Covering a tryptophan-rich face and a strand edge: a minibinder against an NTF2-family protein

The surface at stake here is a greasy patch lined with tryptophans, bordered by the exposed edge of a β-strand that carries several acidic residues. It belongs to a nuclear transport factor 2 family protein from Micrococcales, and the binder laid over it is a 77-residue minibinder. The structures are modelled, and each change is judged by computation on the interface, not by experiment.

Target sequence: MVEGPVNPLRAYLESWHRQDIDGACEVLDDGCVVVDSHGTVLRGPAAVAEWMSAWVSAGGVVHDLAVTEETEGDGVVTAQWVLQVTWQGVEATVEGRSVAHVREDRITYLRDYATTGPLGDWDGTWQR
Starting binder: NSLPVAVIARFILLIRLILPALRKVLDDGDDDEDSEVKEPHVTIKFRGMSREEKKELLRRFERWERAYEEYERRRRQ

Modelled complex:
Amino acid sequence: MVEGPVNPLRAYLESWHRQDIDGACEVLDDGCVVVDSHGTVLRGPAAVAEWMSAWVSAGGVVHDLAVTEETEGDGVVTAQWVLQVTWQGVEATVEGRSVAHVREDRITYLRDYATTGPLGDWDGTWQR
Amino acid sequence: NSLPVAVIARFILLIRLILPALRKVLDDGDDDEDSEVKEPHVTIKFRGMSREEKKELLRRFERWERAYEEYERRRRQ
């Protein structure tokens, strides 16, 4: 059984599943950049901790975060996942993927993608 | 149901996934308290939520989305 070495991305995702803010911060580099699925940029572990705290304060519950595929090589780790949450009384199941750059066992860059259908008139403006 | 706009911005993806589902189930006249909308990669469920509760949630999410749009407009200036 070689599930023993838990890569930083898996540890980060498990911290979200367990709402373990300290655990998430332990695997984030002090200079990390985290980009969520709608393009919001969070810089440093403190910003991520604030995001996780805001989720709980706004009534978020993570029921399950299942990693279905992973890749790893040359300092890059990816994971495909299925997330089951309740937020504001609404249950949602969302599929997504994360790409993390890892150095010295800490995440330096993390990009999340949520798999959704077309949203109509997306014009790509986040790059501006 | 009063959140700072910076917090609303952190969850705008969920708000924008849920809004169309709310509109759909309300427009369909569905009074079932266990309603759902399934897409290929997203499922939204309104478990134990009356029609009036759905309407209240819709008003809340629409208010939050408008606050986010104003916040983003100001940041771009």

In the starting model, the binder's first helix lies on the patch. Its Phe11 packs against the target's Trp51, Ala54, Trp55 and Trp87, while Leu14 and Ile15 also reach Trp87. The binder's second strand runs along the target's edge strand: His41, Thr43 and Lys45 pair through their backbones with the target's Glu95, Thr93 and Glu91, and Arg47 forms a salt bridge with Glu91. The binder's second helix adds Phe61 and Trp64, both against the target's Trp87 and Gln88. Each round below alters the best design so far, called the reference, which at first is this starting binder.

1. If p.Phe46Ala is engineered into this binder, the target is predicted to find it a looser partner, so the reference stays as it was. Residue 46 sits on the binder's second strand, where the phenylalanine ring packs on the target's Val90. Alanine is too short to keep any steady contact there. Leu3 of the binder picks up packing on the target's Trp87, but this does not make up the difference. The likely reason is simple loss of size: a nonpolar target residue is left without its nonpolar cover.

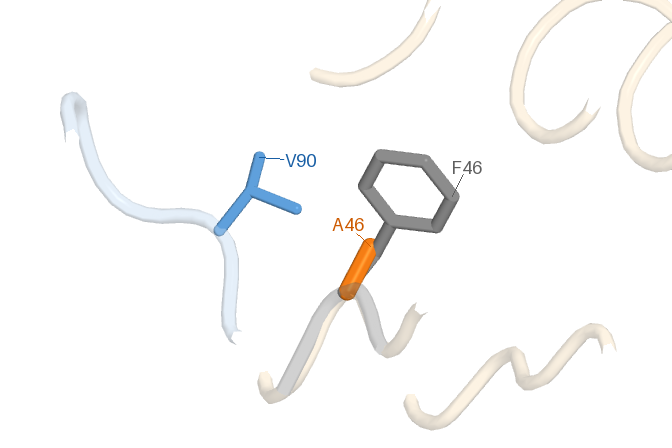
Close-up of p.Phe46Ala, with the old side chain in gray, the new one in orange and the target's Val90 in blue. Throughout, dashed lines are the polar contacts of just the one model drawn; the text goes by what most predictions agree on, which may be fewer bonds.

2. The binder carrying p.His41Arg is predicted to underperform the reference in binding the target, and the change is dropped. His41 lies in the loop leading into the second strand. In the reference it pairs backbone to backbone with the target's Glu95, makes a further hydrogen bond to that residue, and packs on Glu95 and Thr115. Arginine gains a salt bridge with Glu95, as its positive charge would suggest, but the hydrogen bonds and the Thr115 contact disappear. The inference is that charge attraction alone does not repay the lost hydrogen bonding.

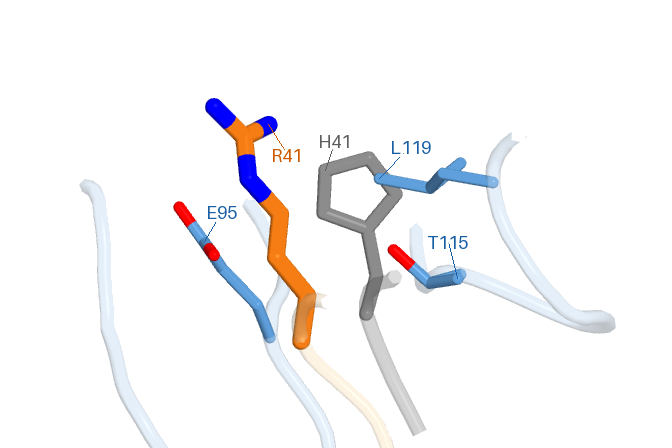
Close-up of p.His41Arg beside the target's Glu95, Thr115 and Leu119.

3. Introducing p.Arg10Tyr into the binder is predicted to increase its affinity for the target, and the design becomes the new reference. Position 10 is on the first helix, facing the target's helical side. The arginine packs on the target's Leu42 and Trp51. The tyrosine keeps both contacts, adds Glu50 and Ala54, and forms a hydrogen bond to Glu50. An arginine might seem the natural partner for a glutamate, yet the model shows no contact between the two. A plausible reading is that an aromatic ring suits this largely nonpolar corner better than a charged chain, while its hydroxyl still tolerates the acidic neighbor.

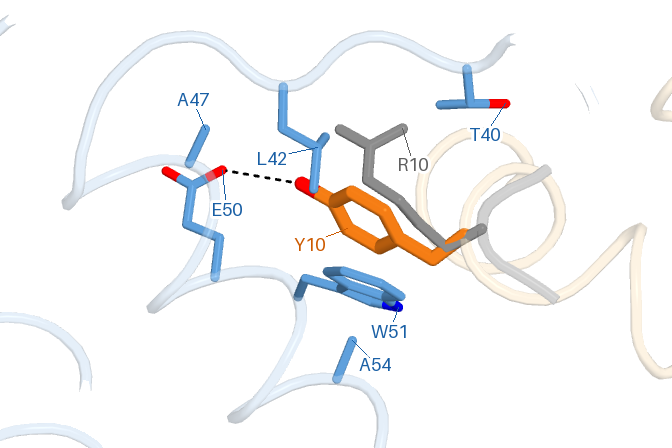
Close-up of p.Arg10Tyr among the target's Thr40, Leu42, Ala47, Glu50, Trp51 and Ala54.

4. If p.Pro20Arg is engineered into this binder, the target is predicted to find it a tighter partner, and the change is carried forward. Residue 20 is also on the first helix, but neither the proline nor the arginine has a steady contact with the target. The contacts therefore do not explain the gain. Any benefit would have to be indirect, perhaps through the binder's own helix, where proline is usually a poor fit, but the model does not settle the point.

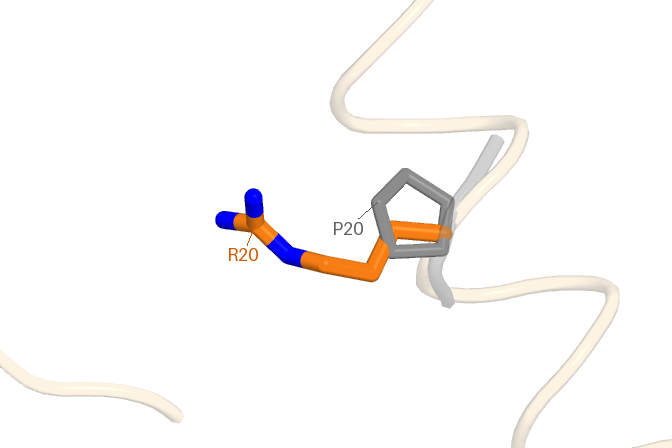
Close-up of p.Pro20Arg, where no target residue is close enough to be drawn.

5. The binder carrying p.Leu3Ile/p.Thr43Val is predicted to underperform the reference in binding the target, which remains in place. Leu3, in the loop before the first helix, only grazes the target's Ala58 and Trp87, and isoleucine loses even that. Thr43, on the second strand, pairs with the target's Thr93 through its backbone, and valine preserves the pairing. The visible loss is thus at position 3, but the two changes arrive together, so the contacts cannot assign the blame to either.

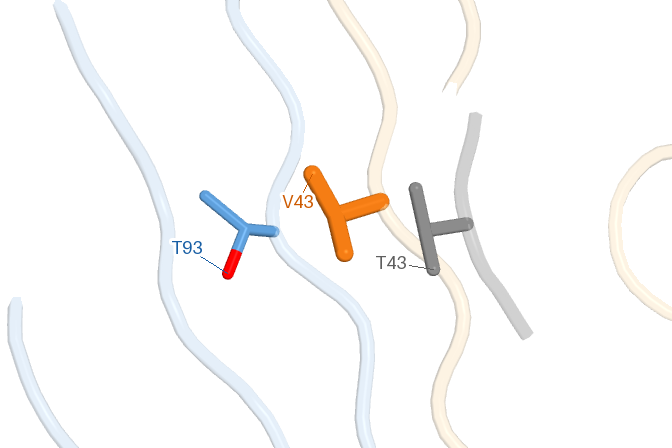
Close-up of p.Thr43Val beside the target's Thr93.

6. Introducing p.Leu13Phe into the binder is predicted to leave its affinity for the target about unchanged, and the reference is kept. Leu13, on the first helix, packs on the target's His38. Phenylalanine holds that contact and extends to Ala114 and Thr116. The larger ring touches more of the target without a predicted benefit, perhaps because these small loop residues offer an aromatic ring little to gain from.

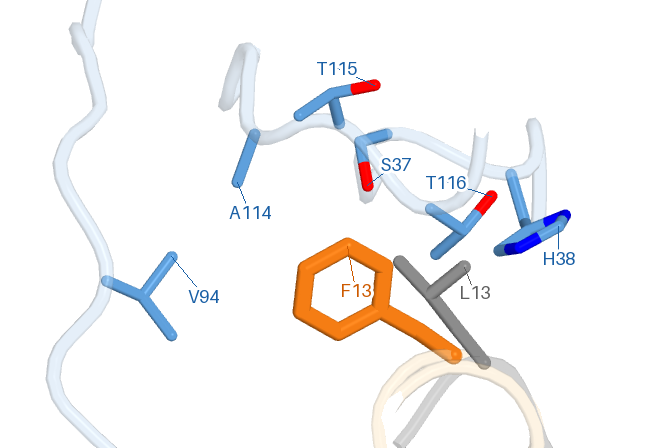
Close-up of p.Leu13Phe near the target's Ser37, His38, Val94, Ala114, Thr115 and Thr116.

7. If p.Phe46Met is engineered into this binder, the target is predicted to find it a looser partner, and the change is not kept. This is the strand position of round 1, now given a long, flexible, nonpolar side chain. Methionine still packs on the target's Val90, and other contacts appear: the binder's Leu13 on Thr116, Arg16 hydrogen-bonded to His38, and Pro40 on Leu119. The prediction falls all the same. Together with the alanine result, this suggests that the flat, rigid ring matters here, and not just a nonpolar contact.

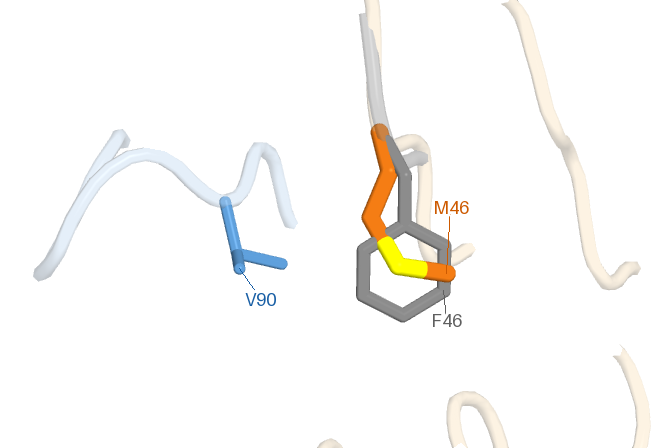
Close-up of p.Phe46Met beside the target's Val90.

8. The binder carrying p.Val7Thr/p.Arg16Lys is predicted to outperform the reference in binding the target, and it becomes the new reference. Both positions are on the first helix. Val7 packs on the target's Ala54, whereas threonine makes only marginal contact with Ala54 and Ala58. Arg16 has no steady contact, whereas lysine packs on the target's His38. The new contact at position 16 is the more obvious candidate for the gain, but the changes come as a pair and neither can be credited alone.

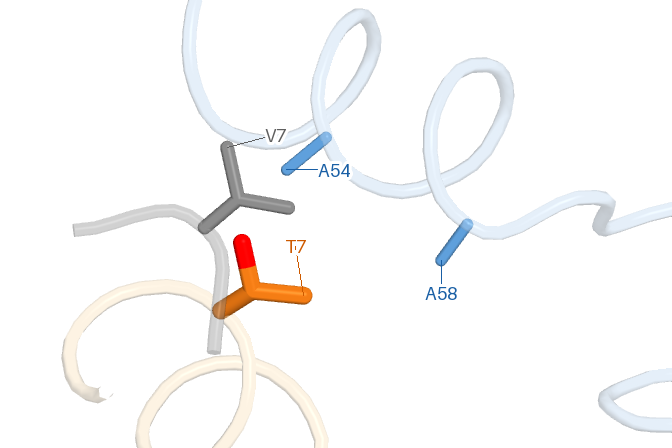
Close-up of p.Val7Thr near the target's Ala54 and Ala58.

9. Introducing p.Thr7Ile into the binder is predicted to decrease its affinity for the target by a wide margin, and the reference stands. Isoleucine sits where threonine did, with the same slight contacts to the target's Ala54 and Ala58, so the contacts do not account for so large a drop. Isoleucine is bulkier than either the threonine or the earlier valine, and a shortage of room is one possible reading, but no more than that.

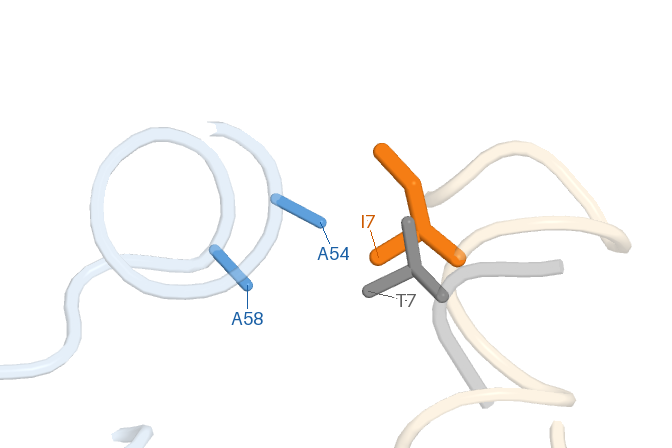
Close-up of p.Thr7Ile near the target's Ala54 and Ala58.

10. If p.Phe46Gln is engineered into this binder, the target is predicted to find it a looser partner, and the change is set aside. Glutamine has length but is polar, and it leaves only a faint contact with the target's Val90. The binder's Trp64, on the second helix, also loses its packing on the target's Trp87. A polar amide is a poor match for valine, which probably contributes to the decline.

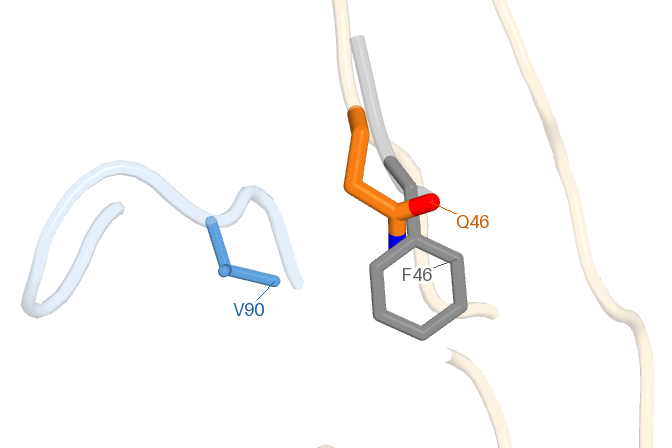
Close-up of p.Phe46Gln beside the target's Val90.

11. The binder carrying p.Leu13Phe/p.Ala67Glu is predicted to match the reference, more or less, in binding the target, so nothing is carried forward. In the current reference Leu13 packs on the target's Thr116, and phenylalanine moves its contacts to Ser37 and Ala114. Residue 67, on the second helix, has no steady contact as alanine or as glutamate. One set of loop contacts is traded for another, and the added negative charge has no partner on the target.

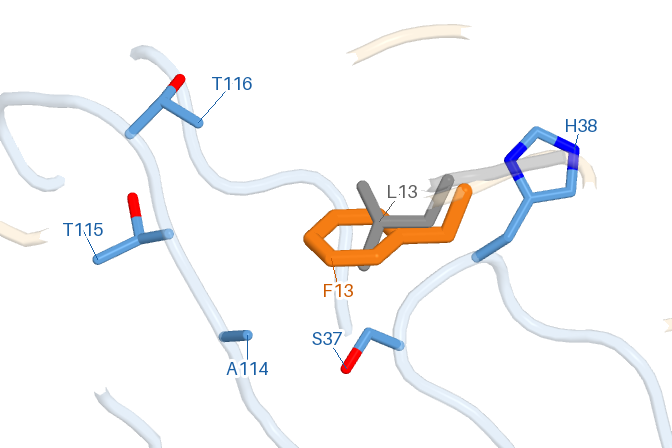
Close-up of p.Leu13Phe near the target's Ser37, His38, Ala114, Thr115 and Thr116.

12. Introducing p.Leu13Phe into the binder is predicted to leave its affinity for the target about unchanged, and the reference is retained. This is the round 6 change, now made alone in the newer background. The ring packs on the target's Ser37, Val94, Ala114, Thr115 and Thr116, against Thr116 alone for leucine, and the binder's His41 gains packing on Leu119. Even this much broader contact brings no predicted gain, which again suggests that extra ring surface counts for little here.

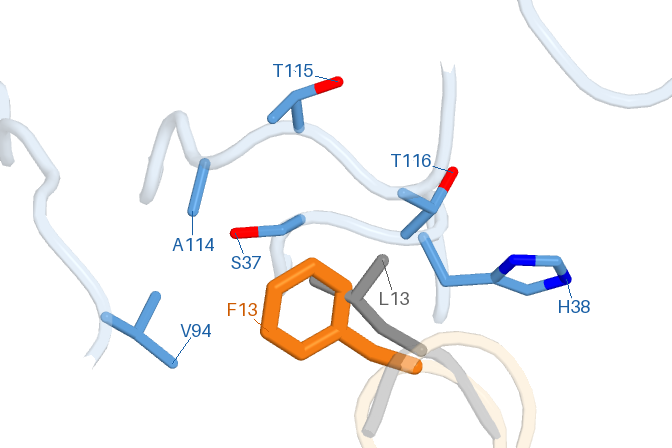
Close-up of p.Leu13Phe near the target's Ser37, His38, Val94, Ala114, Thr115 and Thr116.

13. If p.Ser2Asn/p.Leu13Phe is engineered into this binder, the target is predicted to find it a more or less unchanged partner, and the reference stays. Residue 2, near the start of the chain, has no steady contact before or after. Phe13 packs on the target's Ser37, Ala114 and Thr115, and the binder's Tyr10 regains a hydrogen bond to Glu50 that the current reference model lacks. That bond comes and goes between models, so it is unsafe to lean on it.

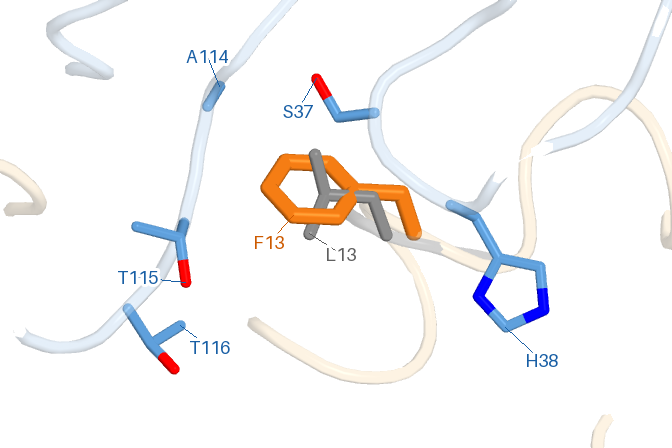
Close-up of p.Leu13Phe near the target's Ser37, His38, Ala114, Thr115 and Thr116.

14. The binder carrying p.Leu13Ala/p.Phe46Asp is predicted to underperform the reference in binding the target, and it is not kept. Ala13 exchanges the contact with the target's Thr116 for one with His38. Asp46 loses Val90 altogether, and the neighboring salt bridge between the binder's Arg47 and the target's Glu91 goes too. New contacts from Leu3 to Gln88 and from Tyr10 to Glu50 and Trp51 do not rescue the prediction. An acidic group suits neither a valine nor a strand edge rich in glutamates, though the paired change leaves the share of each residue open.

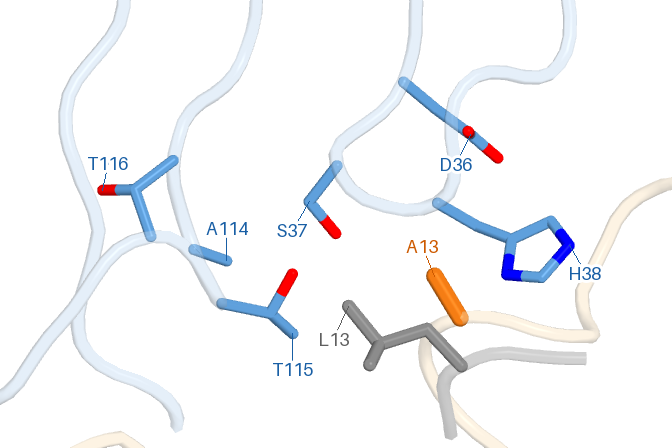
Close-up of p.Leu13Ala near the target's Asp36, Ser37, His38, Ala114, Thr115 and Thr116.

15. Introducing p.Phe11Gly/p.Val42Thr into the binder is predicted to decrease its affinity for the target, and the reference holds. Phe11, in the middle of the patch, packs on the target's Trp51, Ala54, Trp55 and Trp87; glycine, with no side chain, retains only a trace of contact with Trp87. The binder's Leu3 loses Trp87 as well. On the second strand, Thr42 gains packing on the target's Val94, and Thr7 now packs on Ala54. Losing the aromatic ring is the likely main cost, though the pair was not separated.

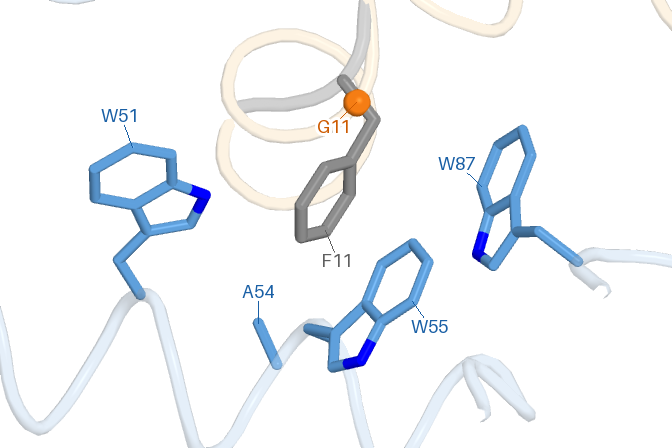
Close-up of p.Phe11Gly among the target's Trp51, Ala54, Trp55 and Trp87.

16. If p.Leu3Ala is engineered into this binder, the target is predicted to find it a looser partner, and the reference is unchanged. In this background Leu3 packs on the target's Trp87, and alanine is too small to reach it. Tyr10 gains a hydrogen bond to the target's Glu50 and another, through its own backbone, to Trp51, yet the prediction still falls. Here position 3 is altered alone, so the result points to the leucine's nonpolar bulk against the tryptophan.

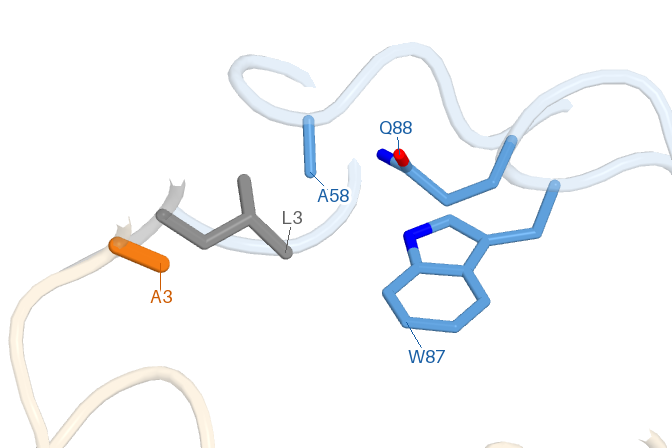
Close-up of p.Leu3Ala near the target's Ala58, Trp87 and Gln88.

The best design is therefore the reference set in round 8, the starting binder with p.Val7Thr/p.Arg10Tyr/p.Arg16Lys/p.Pro20Arg. It is predicted to bind far better than the start, and its modelled interface is a confident one.

Final binder: NSLPVATIAYFILLIKLILRALRKVLDDGDDDEDSEVKEPHVTIKFRGMSREEKKELLRRFERWERAYEEYERRRRQ

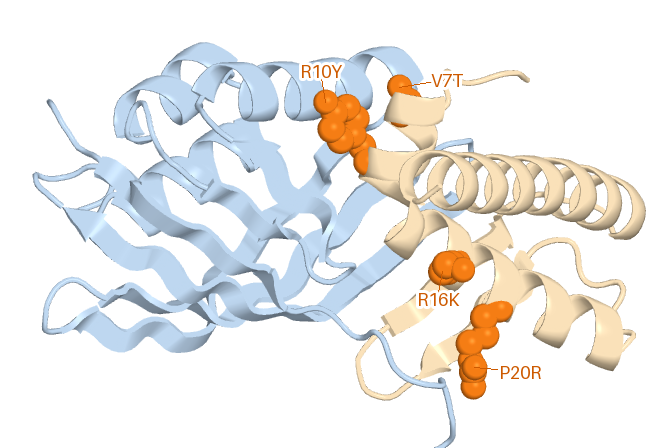
The whole final complex, with the target in pale blue, the binder in pale orange and the side chains that differ from the start as orange spheres.

What this target wants, as far as the predictions go, is a nonpolar and largely aromatic helix on its tryptophan patch, with a strand paired along its edge. On the helix, position 10 favors tyrosine over arginine, set among the target's Leu42, Glu50, Trp51 and Ala54. Position 11 appears to need its phenylalanine, although glycine was tried only alongside another change. Just ahead of the helix, position 3 favors leucine, which is large enough to cover the target's Trp87.

On the strand, position 46 gives the most consistent lesson. Against the target's Val90, phenylalanine is preferred to alanine, methionine and glutamine, and aspartate fares poorly too, though in a paired change. At position 41, histidine with its hydrogen bonds to Glu95 is favored over an arginine that offers a salt bridge instead. The backbone pairing with Thr93 and Glu91, and Arg47's salt bridge with Glu91, fit this edge well but were never tested on their own.

Some positions call for restraint. Position 13 accepts leucine or phenylalanine about equally, so more contact is not by itself a gain. Position 7 is best kept from isoleucine, for reasons the contacts do not reveal. Lysine at 16, near the target's His38, came in with threonine at 7, and their shares are unknown. Arginine at 20 is favored over proline without touching the target at all. Above all, the predictions advise against trimming or adding polarity to the side chains that cover Val90 and Trp87.